# Tuning a nanobody against a VOC domain protein

The nanobody covers a surface made mostly of β-strands, with their adjoining loops and the C-terminal tail, where hydrophobic side chains lie among lysines and acidic residues. This surface belongs to the target, a VOC domain-containing protein from the Terrabacteria group.

Target sequence: MIKGINHIGMAVKSIDETLGLLSGIFGAKEIGRKAFPDIGQTSCLVVIGDSKYELMEPLGSEGIVPKFLAKNGEGFHHISLVSNDLDADCANLESHGVKIIARAGTTAFTHPKTTGGIVYEIEEIKG

Starting nanobody: QVQLAETGGGLVQPGGARTLSCAASESLLLFDTVGWYRQAPGKPRELVAEIDNYGIRNYGDSLKGRFTISRDNAANTVNLQMNNLAPEDTALYYCNALISWKGDKDNYWGQGTQVTVSS

Folding the sequences together gives this model.
Amino acid sequence: MIKGINHIGMAVKSIDETLGLLSGIFGAKEIGRKAFPDIGQTSCLVVIGDSKYELMEPLGSEGIVPKFLAKNGEGFHHISLVSNDLDADCANLESHGVKIIARAGTTAFTHPKTTGGIVYEIEEIKG
Amino acid sequence: QVQLAETGGGLVQPGGARTLSCAASESLLLFDTVGWYRQAPGKPRELVAEIDNYGIRNYGDSLKGRFTISRDNAANTVNLQMNNLAPEDTALYYCNALISWKGDKDNYWGQGTQVTVSS
Repeated sequence: MIKGINHIGMAVKSIDETLGLLSGIFGAKEIGRKAFPDIGQTSCLVVIGDSKYELMEPLGSEGIVPKFLAKNGEGFHHISLVSNDLDADCANLESHGVKIIARAGTTAFTHPKTTGGIVYEIEEIKG
Repeated sequence: QVQLAETGGGLVQPGGARTLSCAASESLLLFDTVGWYRQAPGKPRELVAEIDNYGIRNYGDSLKGRFTISRDNAANTVNLQMNNLAPEDTALYYCNALISWKGDKDNYWGQGTQVTVSS
């Protein structure tokens, strides 16, 4: 079952420049930063109030973030949703015609053409 | 910049009870799990109790029934009720908060609060 939003993903040119802006206007706070070279990005988790945001900047010239920036500029990339049963939620999505385009470990992504132009990340979190 | 602060430690008699509390600088709802670990001298750090955003609790082996974890969202604290304490419960108790990142896990730790059970 989908339990709620984990975070909102945003493609940005510079984490530091975007974080500086969001900190100044909304009181955003960085809570973690990590490089993901295998997918070509550095990610920064940011909190505004009770909500969590992932700022994604390029790490190199390849991967989803540079392609997104080239086509769209900076903007919202994905919504991450919490699942307590990834297999069941993915089966339900597929039964509604949603295409799962990547699945690794506890994470799955939807193809935006099958979800109204929006990428959804489904992350399984079990207690 | 996440800060966790433990309170409630101290000296306690065998068979006694104690409540530990952990306060966070950010909303505890932002973390995937929050909980308590402990480390006795010469031993590895071990899970005492954890609770997720949906109220699911896990306890370390043999601690269930004596220890109870709870979350107070209004106070933004995670609390550990410890009952029937014994000398083997003497340890440094750490608050922990966890965030999962695309298969990776980041842990945030407090400085710890000492619980000492002595006769």

All structures and binding effects here are computed, not measured, and may be mistaken. Each variant is built on and compared with the parent, the best design so far. Residues are numbered sequentially along each chain, not by an antibody scheme.

## 1. R57T

Binder Arg57, in CDR2, has no lasting contact with the target. Replacing it with threonine is predicted to leave binding about the same. Threonine makes no lasting contact either, which probably explains the indifference. The parent stays.

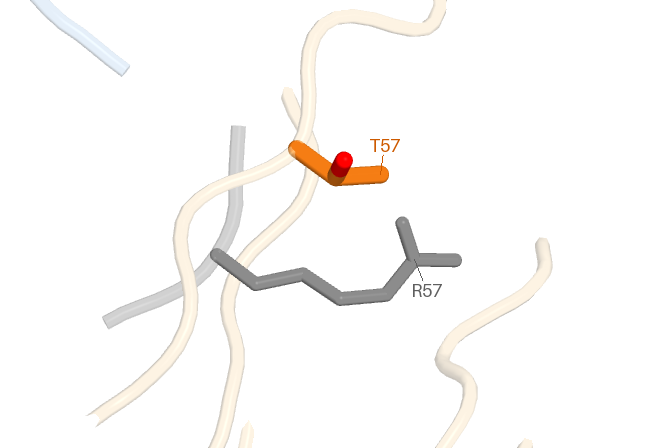
R57T, with the old side chain gray and the new one orange; target residues, blue in close-ups, are too distant to appear. These views use one predicted model apiece and draw its polar contacts as dashes; a bond that most other predictions lack is treated as absent in the text.

## 2. K102R

In CDR3, Lys102 lies against target Phe36 and Ile39 and forms salt bridges with target Glu54 and Glu121. With arginine, predicted affinity is essentially unchanged. Also long and positive, arginine keeps the same partners, although binder Asp104 loses its salt bridge to target Lys34. Lysine is retained.

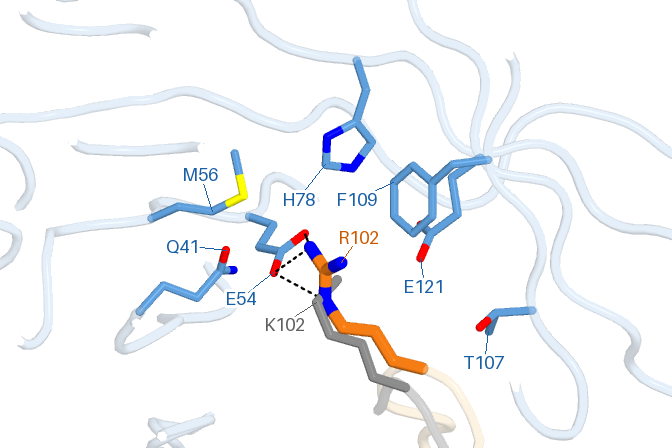
K102R among target residues including Gln41, Glu54 and Glu121.

## 3. L30V

Leu30 in CDR1 rests on target Val47, Asp50 and Ser51, with a backbone hydrogen bond to target Lys52. The substitution is predicted to improve binding.

Valine preserves these contacts, and binder Ser27 now nestles against target Asp50, while binder Trp101 loses target Cys44. A shorter, β-branched side chain may seat the loop better beside the target strand. L30V is carried forward.

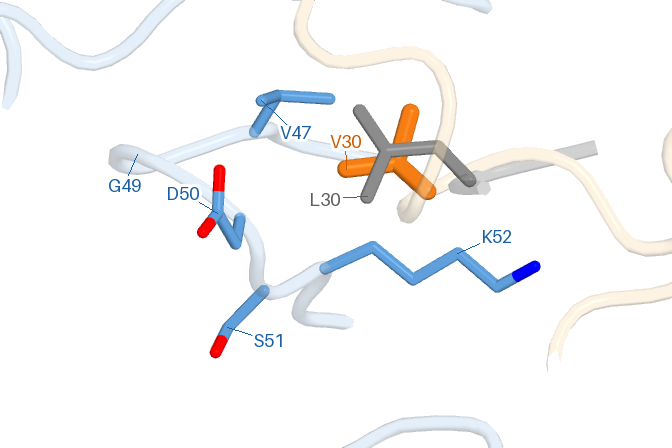
L30V beside target Val47, Asp50, Ser51 and Lys52.

## 4. D52N and R57T

Neither Asp52 nor Arg57, both in CDR2, holds a steady target contact in this parent. The double variant is expected to be a stronger binder and becomes the parent.

Binder Asn52 grazes target Gly127, and Thr57 remains free. Binder Val30 gains packing against target Lys52, though some contacts elsewhere lapse. Removing a negative charge near the target's C-terminus may help. R57T alone was neutral earlier, which points toward D52N without isolating it.

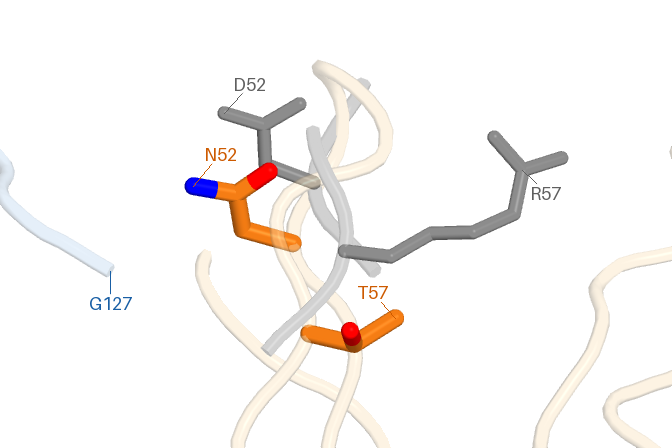
D52N and R57T, with target Gly127.

## 5. D32V and W101Y

CDR1's Asp32 forms a salt bridge with target Lys52 and touches target Ile125. CDR3's Trp101 spreads over target Gly32, Arg33, Lys34, Ser43 and Leu45. Predicted affinity decreases sharply.

The variant cannot be placed reliably on the target, so its contacts are unknown. Losing a charge pair while shrinking a broad ring could be responsible, but the two effects cannot be separated. Both substitutions are dropped.

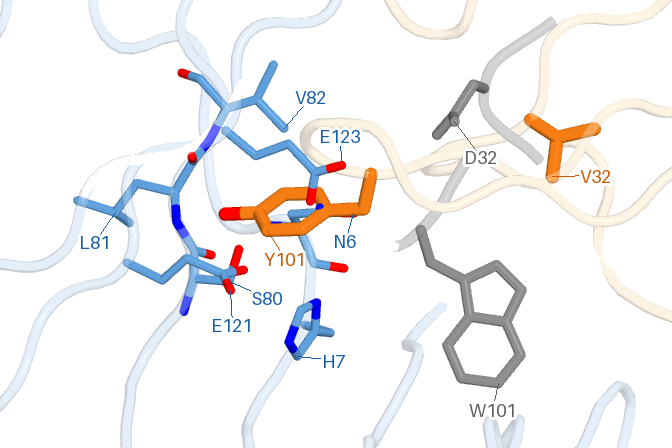
W101Y and D32V laid onto the parent's pose, with target residues including Asn6, Val82 and Glu123.

## 6. S27D

Ser27 in CDR1 sits against target Asp50 and hydrogen-bonds to it. With aspartate, the modelled interface is about as good as before.

The new residue disengages from Asp50, as like charges might. Binder Thr33 gains a hydrogen bond to the backbone of target Gly127, and binder Asp32 one to target Asn6, perhaps offsetting losses around target Asp50 and Ile31. Serine stays.

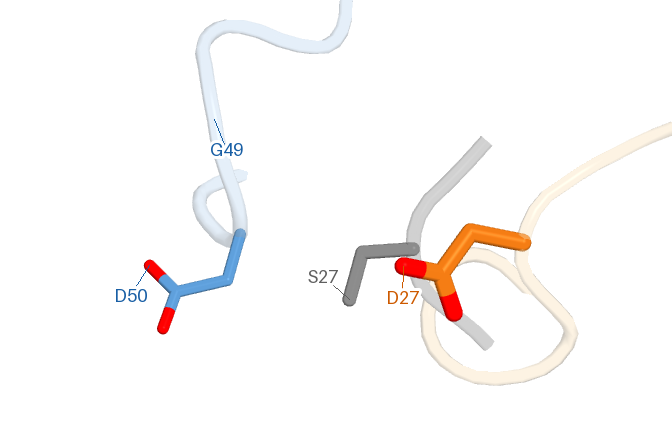
S27D near target Gly49 and Asp50.

## 7. Y54W

CDR2's Tyr54 leans on target Lys3 and Val82. Tryptophan is predicted to make little difference to binding. Its larger ring keeps both partners and reaches target Ile125, while binder Val30 loses packing against target Lys52. Either aromatic seems to fit, and tyrosine remains.

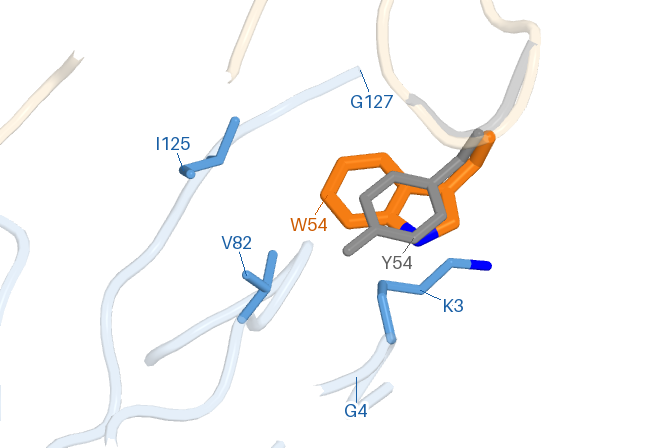
Y54W with target Lys3, Val82 and Ile125.

## 8. S100R

Ser100 in CDR3 only brushes target Glu123. The arginine variant is expected to bind much like the parent. Arginine merely skims target Asn6 and Ile125 and finds no salt bridge, so its charge apparently goes unused. It is not kept.

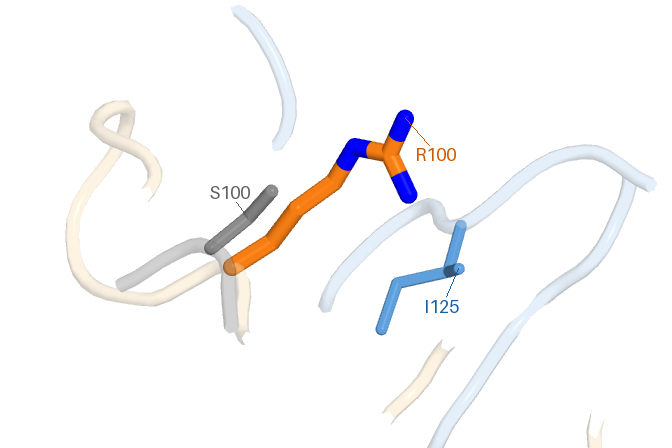
S100R next to target Ile125.

## 9. V30L

Binder Val30 contacts target Val47, Asp50 and Lys52, with a backbone hydrogen bond to the last. Restoring leucine is predicted to weaken binding.

Leucine adds target Ser51, and salt bridges form elsewhere, but binder Glu26 and Ser27 lose their packing against target Ile31 and Asp50, respectively. As in variant 3, the smaller residue seems to let neighbouring CDR1 residues settle closer. Valine stays.

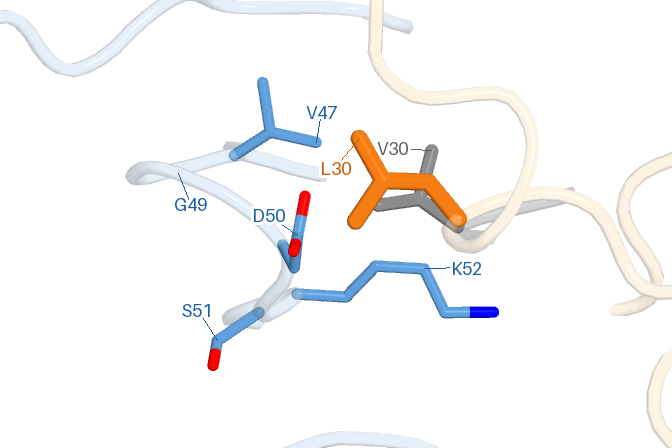
V30L beside target Val47, Asp50, Ser51 and Lys52.

## 10. N52Y and Y54V

In CDR2, Asn52 lightly touches target Gly127, while Tyr54 lies on target Lys3 and Val82. The modelled interface deteriorates when both are replaced.

Binder Tyr52 meets target Lys126 and Gly127, hydrogen-bonding to the latter's backbone, and Val54 keeps the old ring's partners. However, the nanobody shifts, and CDR1 loses packing against target Asp50. Relocating the bulky ring may disturb the wider fit, though neither substitution can be blamed alone. The parent stands.

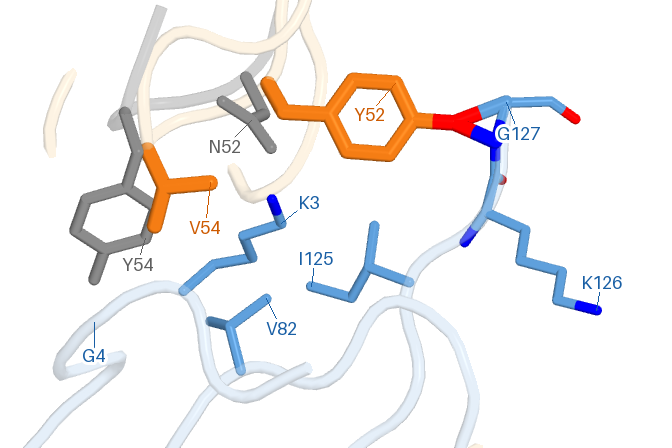
Y54V and N52Y, with the parent laid onto the new pose, near target Lys3, Val82, Lys126 and Gly127.

## 11. K105R

Lys105 in CDR3 has no regular partner on the target. Predicted affinity holds level with arginine, which makes only glancing contact with target Lys126. The position seems too peripheral for a conservative exchange to matter, and lysine is retained.

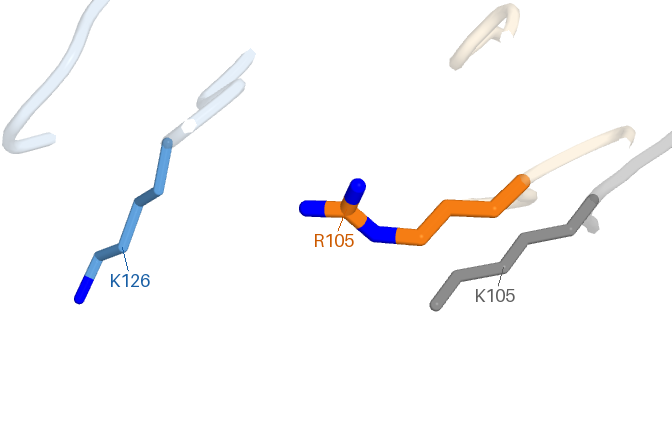
K105R near target Lys126.

## 12. W101V

Binder Trp101 covers the target strands at Gly32, Arg33, Lys34, Ser43 and Leu45. Valine here is predicted to impair binding.

It touches only target Phe36 and Leu45. Valine is probably too short to span this patch, and new polar contacts elsewhere do not appear to compensate. Tryptophan stays.

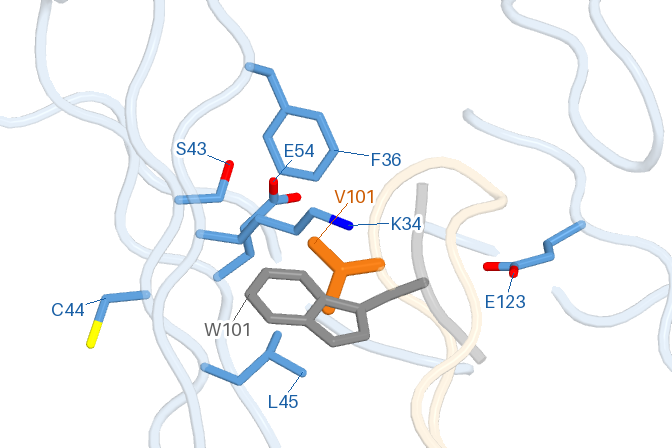
W101V with target Lys34, Phe36, Ser43 and Leu45.

## 13. D104L

CDR3's Asp104 forms a salt bridge with target Lys34. The leucine variant is expected to be neither a stronger nor a weaker binder. Leucine lies against target Lys34 and Phe36, apparently trading a charge pair for nonpolar contact of similar worth. The parent is unchanged.

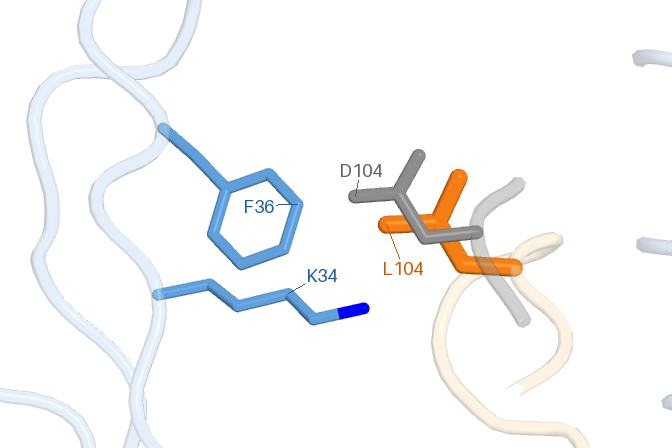
D104L beside target Lys34 and Phe36.

## 14. W101L

Binder Trp101, still over target Gly32 to Lys34, Ser43 and Leu45, now becomes leucine. Predicted binding stays about the same.

Leucine contacts target Phe36, Ser43, Leu45 and Glu54, while binder Asp106 loses its salt bridge to target Lys34. Leucine extends farther than valine, suggesting that hydrophobic reach matters more here than aromaticity. The parent keeps tryptophan.

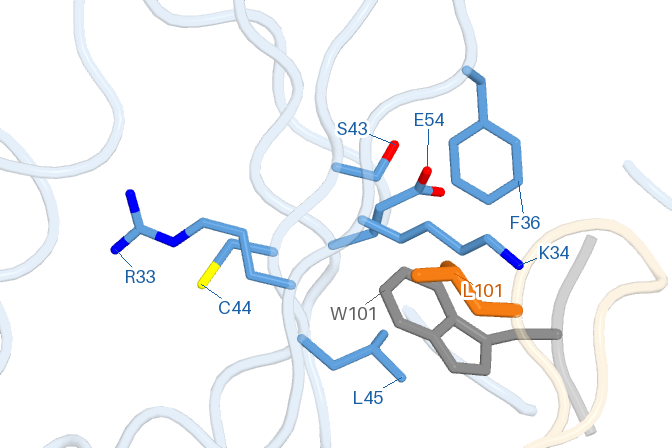
W101L with target Phe36, Ser43, Leu45 and Glu54.

## 15. I99V and K102H

In CDR3, Ile99 just reaches target Ile31 and Leu45, while Lys102 touches target Phe36 and pairs with target Glu54. Together, the substitutions are predicted to strengthen binding.

Binder Val99 settles onto target Leu45. Binder His102 fits against target Phe36, Ile39 and Glu54 and hydrogen-bonds to target Gln41 and Glu54. A polar ring may suit this partly hydrophobic, partly acidic site, and valine may fit more snugly, but their contributions are not separated. Both are carried forward.

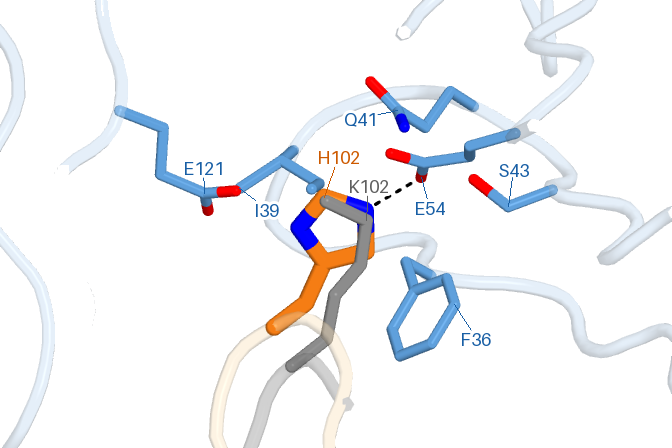
K102H among target Phe36, Ile39, Gln41 and Glu54.

## 16. N53T

Asn53 in CDR2 makes no persistent target contact. With threonine, predicted affinity increases.

Threonine rests on target Val82, plausibly because its methyl group suits that nonpolar side chain. Binder Asn52 gains a hydrogen bond to the backbone of target Lys126, and binder Tyr54 reaches target Asn84 and Ile125, suggesting a better-seated loop. N53T is kept.

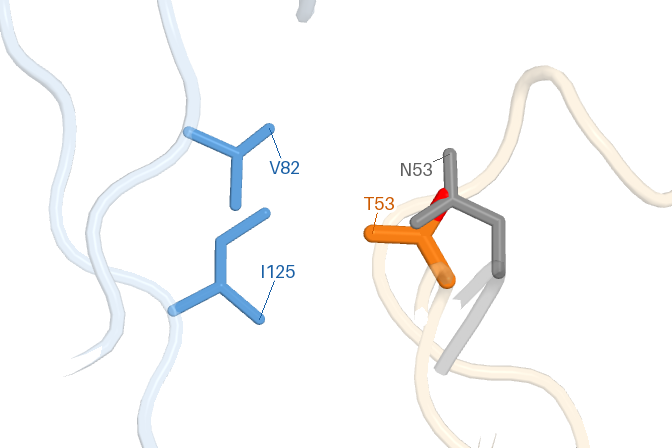
N53T beside target Val82 and Ile125.

## The resulting design

Variant 16 is the best overall. It carries L30V, D52N, N53T, R57T, I99V and K102H, has a confidently modelled interface, and is expected to be a far stronger binder than the starting nanobody.

Final sequence: QVQLAETGGGLVQPGGARTLSCAASESLLVFDTVGWYRQAPGKPRELVAEINTYGITNYGDSLKGRFTISRDNAANTVNLQMNNLAPEDTALYYCNALVSWHGDKDNYWGQGTQVTVSS

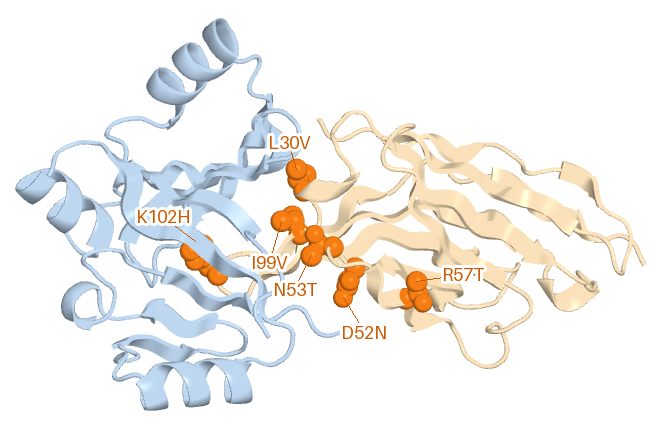
The final complex, with the target pale blue, the binder pale orange and the substituted side chains as orange spheres.

## What this target wants

In CDR1, the predictions favor valine over leucine at position 30, against target Val47 and Asp50 to Lys52. Binder Asp32 supplies polar links to target Asn6 and Lys52.

In CDR2, they favor threonine at 53 against target Val82, with an aromatic at 54 and neutral asparagine at 52 along the target's tail.

In CDR3, they favor a sizeable hydrophobic residue at 101, tryptophan or leucine, over target Ser43 and Leu45. Valine at 99 and histidine at 102 are favored as a pair, with the histidine hydrogen-bonding to target Gln41 and Glu54.

The changes to avoid, by these predictions, are valine at 101, N52Y with Y54V, and above all D32V with W101Y. The single substitutions tried at binder positions 27, 57, 100, 104 and 105 offer little. Added contact at one position seems to help only when the rest of the interface stays well seated.